# Side-chain replacements in a minibinder against a bacterial four helix bundle

A tyrosine is the only aromatic residue in the binding site of this bacterial four helix bundle protein. It shares a helical surface with leucines, isoleucines and an assortment of polar side chains, and the design facing it was an 85-residue minibinder. All structures and effects on binding described here came from computer prediction, with nothing measured at the bench.

Target sequence: MSTKRFQELQVYQLSEQLADDIWKIVDGWHFFAKDTIGKQIVRSADSIGANIAEGFGRGSYQENKRFVKIARGSLNETQHWLRRAYTRNLLTTEQINSILIIINELAPKLNSYLNSIGNLPNDKSQMTND

Starting binder sequence: EEEEEEYTEEEKEEIEELIKEYEEALKKGDFSKANKALLKLQKITKKSKKAQKKFKAFVNAYLATPPGQISGEKAVELVKSYLAQ

Initially, the binder's helix 3 lay along target Q79, R83, Y86 and L100, the following loop reached L75 and N76, and helix 2 met T93, N97 and N104. Each round was compared with the parent sequence, meaning the best design up to that point. All replacements were in the binder.

## Round 1: F31H, N60W and P67H

Together, F31H, N60W and P67H were predicted to destabilize the complex severely, leaving no reliable binding arrangement. Binder F31 had rested against target N104, N60 had hydrogen-bonded to R83 and T87, and loop residue P67 had nestled among L75, N76, Q79 and I103. A more polar ring, a bulky tryptophan or the loss of proline could each have been responsible.

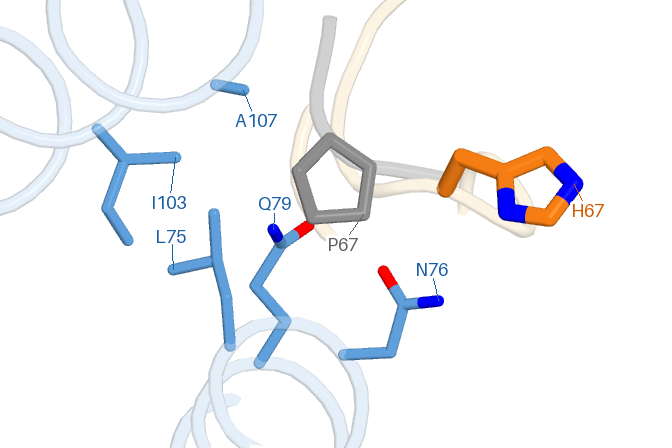
P67H near target L75, N76, Q79 and I103, with the old side chain gray, the new one orange and target residues blue. The close-ups each come from a single predicted structure, whose polar contacts are dashed; the description keeps to bonds found in a majority of the models.

## Round 2: P67Q

P67Q alone was expected to reduce affinity sharply. The model could no longer place the binder with confidence. Proline restricts the backbone and offers a compact nonpolar ring, so flexible, polar glutamine probably sacrificed both the loop's shape and its fit against target L75 and I103.

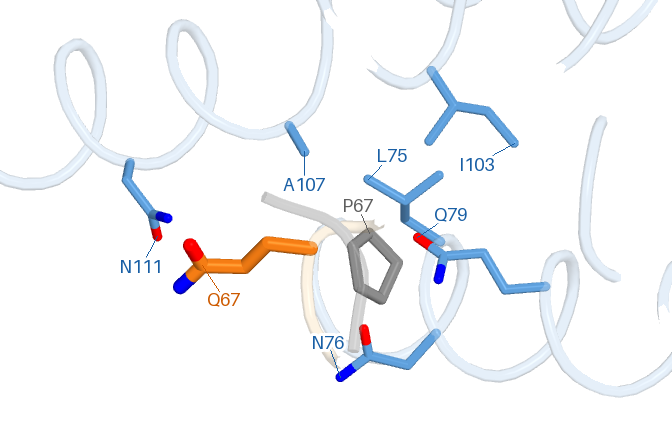
P67Q beside target L75, N76, Q79 and I103.

## Round 3: L63Q

For L63Q, the prediction was a heavily destabilized complex with no dependable pose. Binder L63 in helix 3 had sat among target Q79, R83, I96 and L100, its backbone hydrogen-bonding to Q79. Glutamine could still offer that backbone bond, so the likelier problem was a polar amide in a hollow suited to leucine.

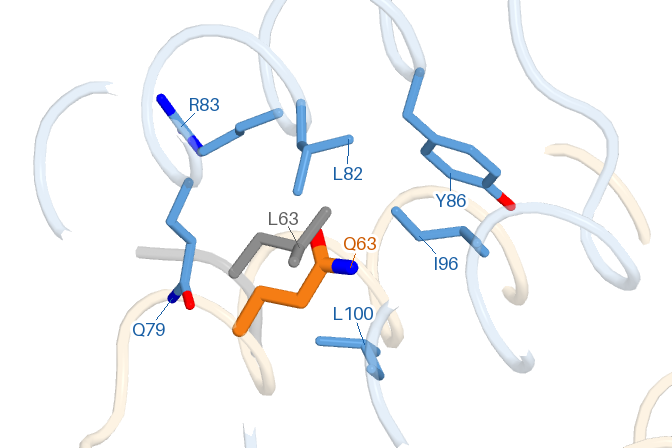
L63Q overlaid on the parent's pose, among target Q79, L82, R83, I96 and L100.

## Round 4: N35D

N35D was expected to enhance affinity, and it entered the parent sequence. In helix 2, asparagine had leaned on target N97, whereas aspartate met I101. Binder F31 moved from target N104 to E105, and Y62 gained contact with I103 and a hydrogen bond to the N104 backbone. Meanwhile, binder N60 lost its bond to T87 and L63 lost touch with I96. A carboxylate beside isoleucine has no obvious chemical advantage, so the benefit may have come from this wider resettling.

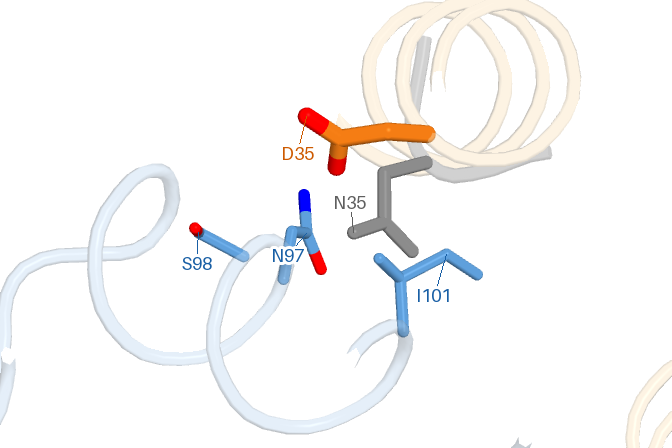
N35D near target N97, S98 and I101, with the old binder overlaid on the new pose.

## Round 5: L38Q, Q42M and K56F

A steep reduction in affinity was expected from L38Q, Q42M and K56F, and the binder's placement became uncertain. In helix 2, L38 had grazed target N97 and L100, and Q42 had contacted T93. K56 in helix 3 had lain against Y86. Leucine became polar while the other two lost their polar tips, and these effects could not be separated.

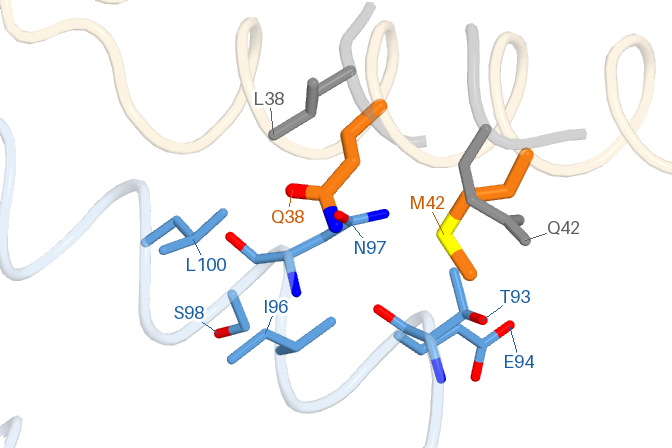
L38Q and Q42M overlaid on the parent's pose, near target T93, N97 and L100.

## Round 6: F31H, F55L and P67F

The combination of F31H, F55L and P67F was predicted to destabilize the complex greatly. No trustworthy pose emerged. Binder F31 had contacted target E105 and F55 had met T93, while P67 had fitted against R72, L75, N76 and Q79 with a backbone hydrogen bond to N111. Nonpolar character at 67 did not rescue this variant, consistent with a need for proline's geometry, although the other replacements clouded that inference.

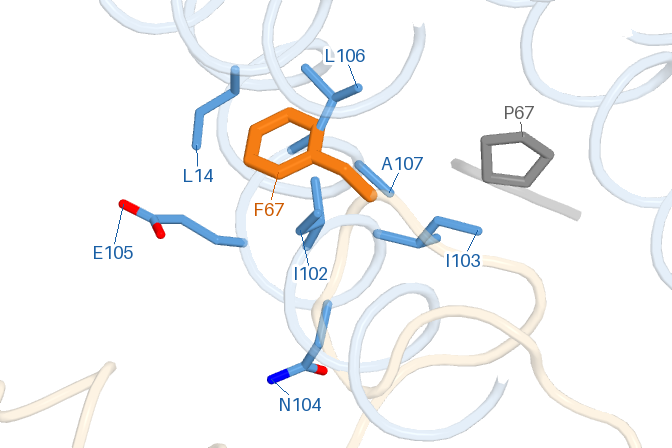
P67F overlaid on the parent's pose, with target L14 and the stretch from I102 to A107.

## Round 7: L38M and Y62K

With L38M and Y62K, expected affinity was much reduced and the model found no convincing arrangement. Binder L38 had been peripheral, but Y62 in helix 3 had covered target L100, I103 and N104 and hydrogen-bonded to N104. Exchanging a broad ring for a charged chain over this largely hydrophobic patch was the likelier cause, though it was not tested alone.

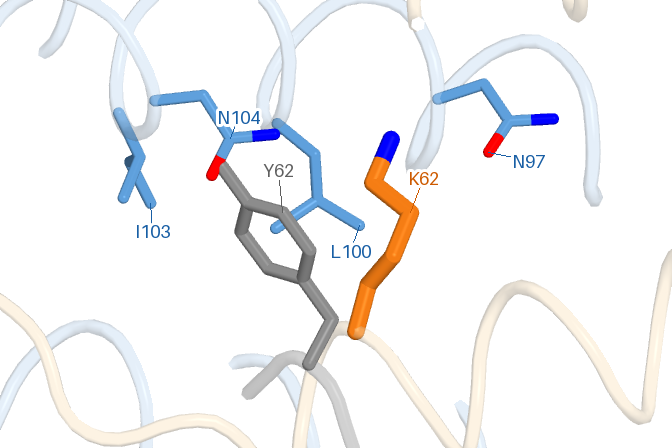
Y62K facing target L100, I103 and N104.

## Round 8: L39P and T65N

L39P with T65N was predicted to be strongly destabilizing, and the complex was left ill defined. Binder L39 had only brushed target N97, but proline within helix 2 would remove a backbone hydrogen-bond donor and could bend the helix. T65 had bonded to target Q79 through its backbone, which asparagine might have disturbed by reshaping the loop.

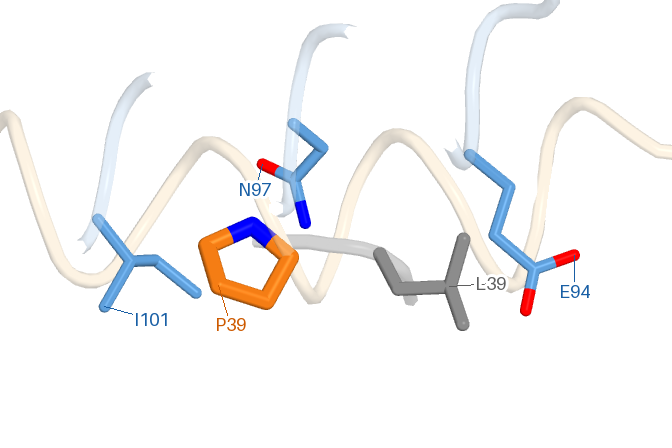
L39P near target E94, N97 and I101.

## Round 9: F31Y, A64S and G72N

F31Y, A64S and G72N were expected to enhance affinity substantially, and all three joined the parent sequence. Binder Y31 kept the contact with target E105 and added I101. In helix 4, where glycine had made no consistent contact, N72 hydrogen-bonded to target N104. S64 touched target R83 more lightly than alanine had, and binder N60 lost its backbone bond to R83. The wider aromatic contact and the new amide pairing both plausibly helped, but neither was isolated.

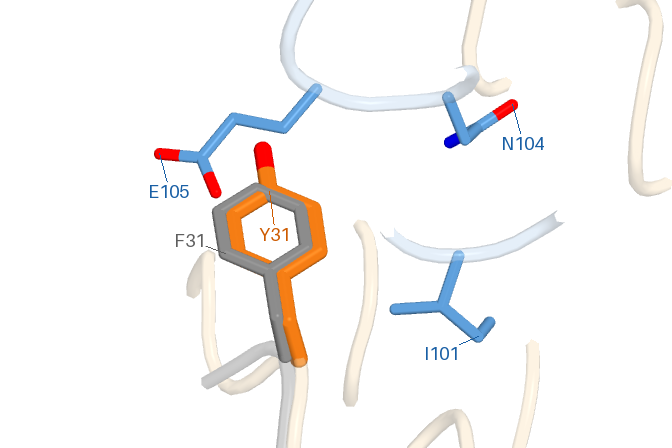
F31Y beside target I101, N104 and E105.

## Round 10: L26V and F55I

The model predicted that L26V and F55I would destabilize the complex badly, and it gave no credible pose. Binder L26 in helix 1 had skimmed target N104, and F55 in helix 3 had skimmed Y86 and N97. Such faint contacts did not explain the result. Smaller, beta-branched side chains may instead have weakened the binder's own helices or core.

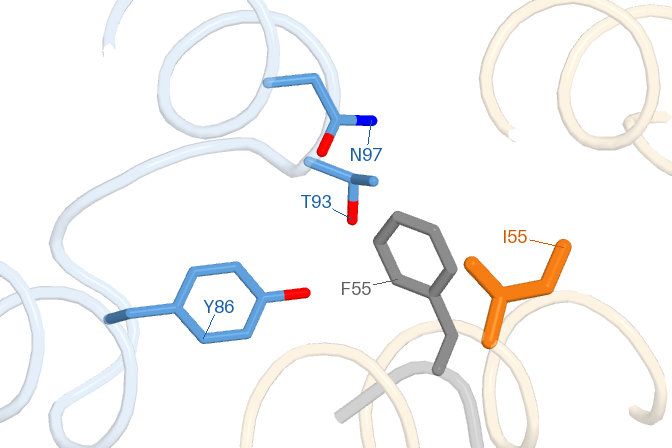
F55I near target Y86, T93 and N97.

## Round 11: V59Y

A large reduction in affinity was expected for V59Y, whose position on the target could not be established. Binder V59 had fitted between target Y86 and I96, in the middle of the helix 3 contact surface. Tyrosine was probably too large for that space and kept the helices apart.

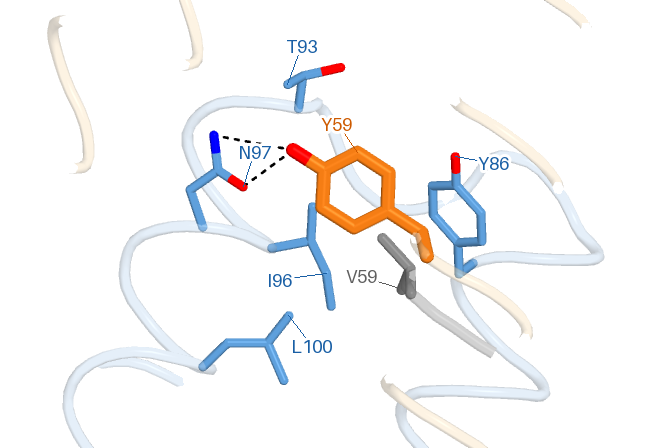
V59Y among target Y86, I96 and L100.

## Round 12: Q42K and N60Y

Pairing Q42K with N60Y was predicted to destabilize the complex drastically. The binding arrangement again became unreliable. Binder Q42 had touched and hydrogen-bonded to target T93, while N60 had lain loosely near R83, Y86 and T87. Lysine may have matched T93 poorly, or tyrosine may have crowded its neighbors, as tryptophan might have in round 1.

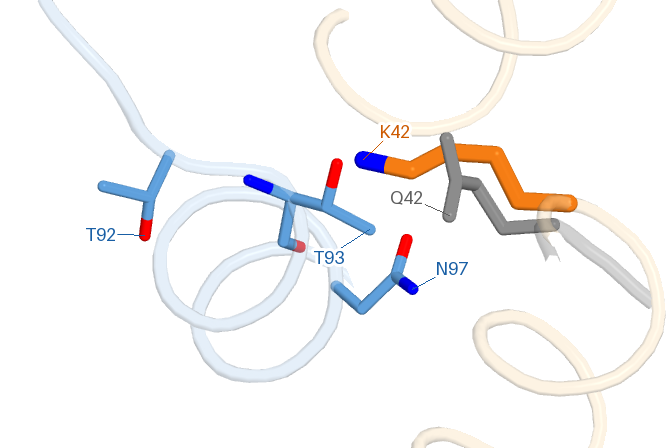
Q42K overlaid on the parent's pose, near target T92, T93 and N97.

## Round 13: Y31L

Y31L was expected to reduce affinity considerably. Leucine kept tyrosine's contacts with target I101 and E105 and added I102, while binder D35 bonded to S98 and F55 met T93. However, binder L39 lost contact with target N97, Q42 lost its bond to T93, and K56 left Y86. The aromatic ring may have held helix 2 in a position that suited the rest of the interface, which extra local contact could not make up for.

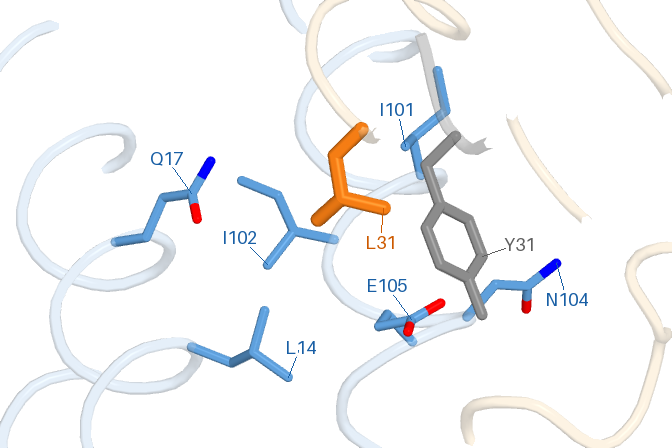
Y31L beside target I101, I102 and E105.

## Round 14: F58I, N60R and S71Y

Severe destabilization was predicted for F58I, N60R and S71Y, with no well-supported pose. Binder F58 had rested on target L100, N60 had been close to R83, and loop residue S71 had grazed N104 and P108. Possible causes included thinner coverage of L100, repulsion between the new arginine and target R83, and crowding in the loop.

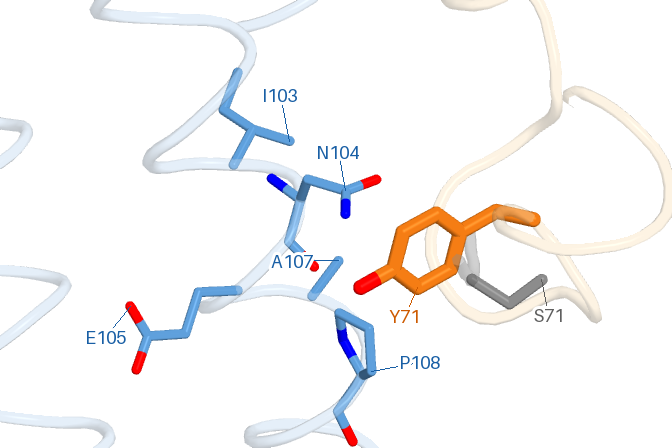
S71Y overlaid on the parent's pose, near target N104, A107 and P108.

## Round 15: L26F and L63M

L26F and L63M were expected to reduce affinity greatly, leaving the binder's placement unresolved. L26 had made only marginal contact with target N104, whereas L63 had been enclosed by Q79, L82, R83 and L100. Methionine is nonpolar but unbranched, so this result and L63Q together suggested that leucine's shape mattered. A bulkier residue at 26 could also have disrupted the binder's fold.

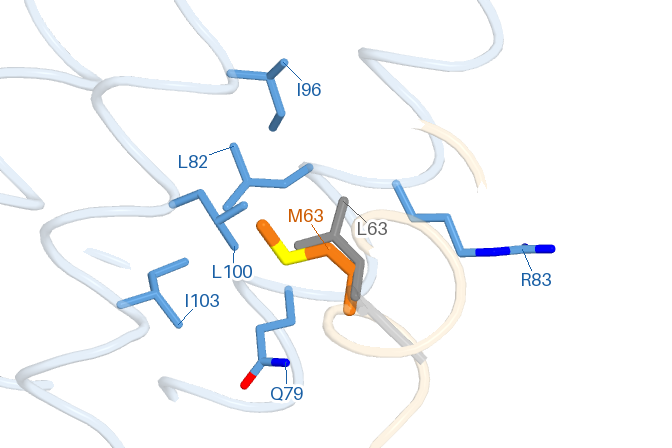
L63M among target Q79, L82, R83 and L100.

## Round 16: N60I and Y62F

N60I and Y62F were predicted to stabilize the complex, and both passed into the parent sequence. Binder I60 settled against target R83 and Y86, which asparagine had only skirted. F62 gave up tyrosine's hydrogen bonds to target L100 and N104 but still covered L100, I103 and N104. Binder L63 gained a backbone bond to R83, and Q42 lost its bond to T93. Nonpolar contact apparently outweighed the lost polar interactions, although the credit could not be divided between the replacements.

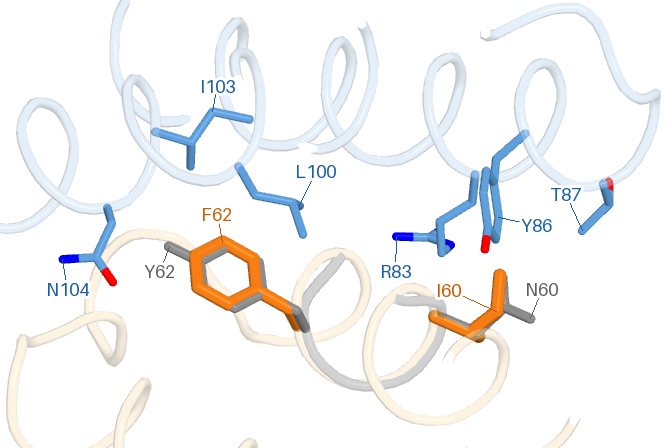
N60I and Y62F facing target R83, Y86, L100, I103 and N104.

## Round 17: K46R, F58M and V59I

Expected affinity was sharply reduced by K46R, F58M and V59I. Binder K46 in helix 2 had hydrogen-bonded to target T93 and F58 had covered L100, but neither new side chain held a consistent contact. I59 retained valine's partners, Y86 and I96. The binder shifted, gaining contacts around target Y86, N89 and T93 while Y31 left E105 and F62 left I103 and N104. Lost anchoring or extra bulk at 59 could have driven that movement.

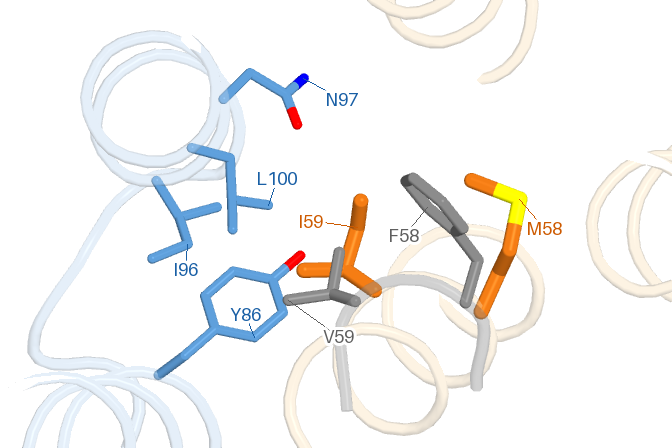
F58M and V59I near target Y86, I96 and L100.

## What this target wants from a binder

The best design came from round 16 and carried F31Y, N35D, N60I, Y62F, A64S and G72N. Its interface was modelled with confidence, and it was predicted to form a far more stable complex than the starting binder.

Final binder sequence: EEEEEEYTEEEKEEIEELIKEYEEALKKGDYSKADKALLKLQKITKKSKKAQKKFKAFVIAFLSTPPGQISNEKAVELVKSYLAQ

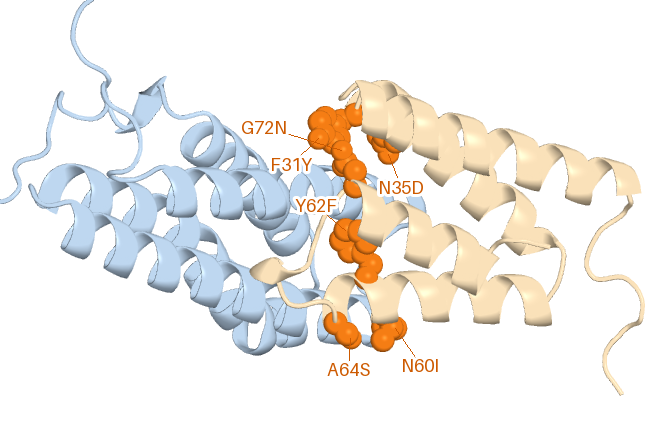
The final complex, with the target pale blue, the binder pale orange and side chains that differ from the start as orange spheres.

The predictions favored a closely fitted nonpolar face on the binder's helix 3. That meant a small valine at 59 against target Y86 and I96, isoleucine at 60 against R83 and Y86, aromatic rings at 58 and 62 over the L100 patch, and leucine at 63 beside L82. The hydroxyl at 62 appeared dispensable. In the loop, they favored proline at 67, with backbone hydrogen bonds to target Q79 and N111 nearby.

Around that center, the favored binder residues were tyrosine at 31 against target I101 and E105, aspartate at 35, and hydrogen-bonding side chains at 46 and 72 for T93 and N104. Several of these preferences rested on grouped replacements and remained tentative.

The clearest things to avoid, each predicted to be costly on its own, were glutamine at 63 or 67, tyrosine at 59 and leucine at 31. Grouped replacements also argued for caution with charge at 62, very large residues at 60 and proline within helix 2.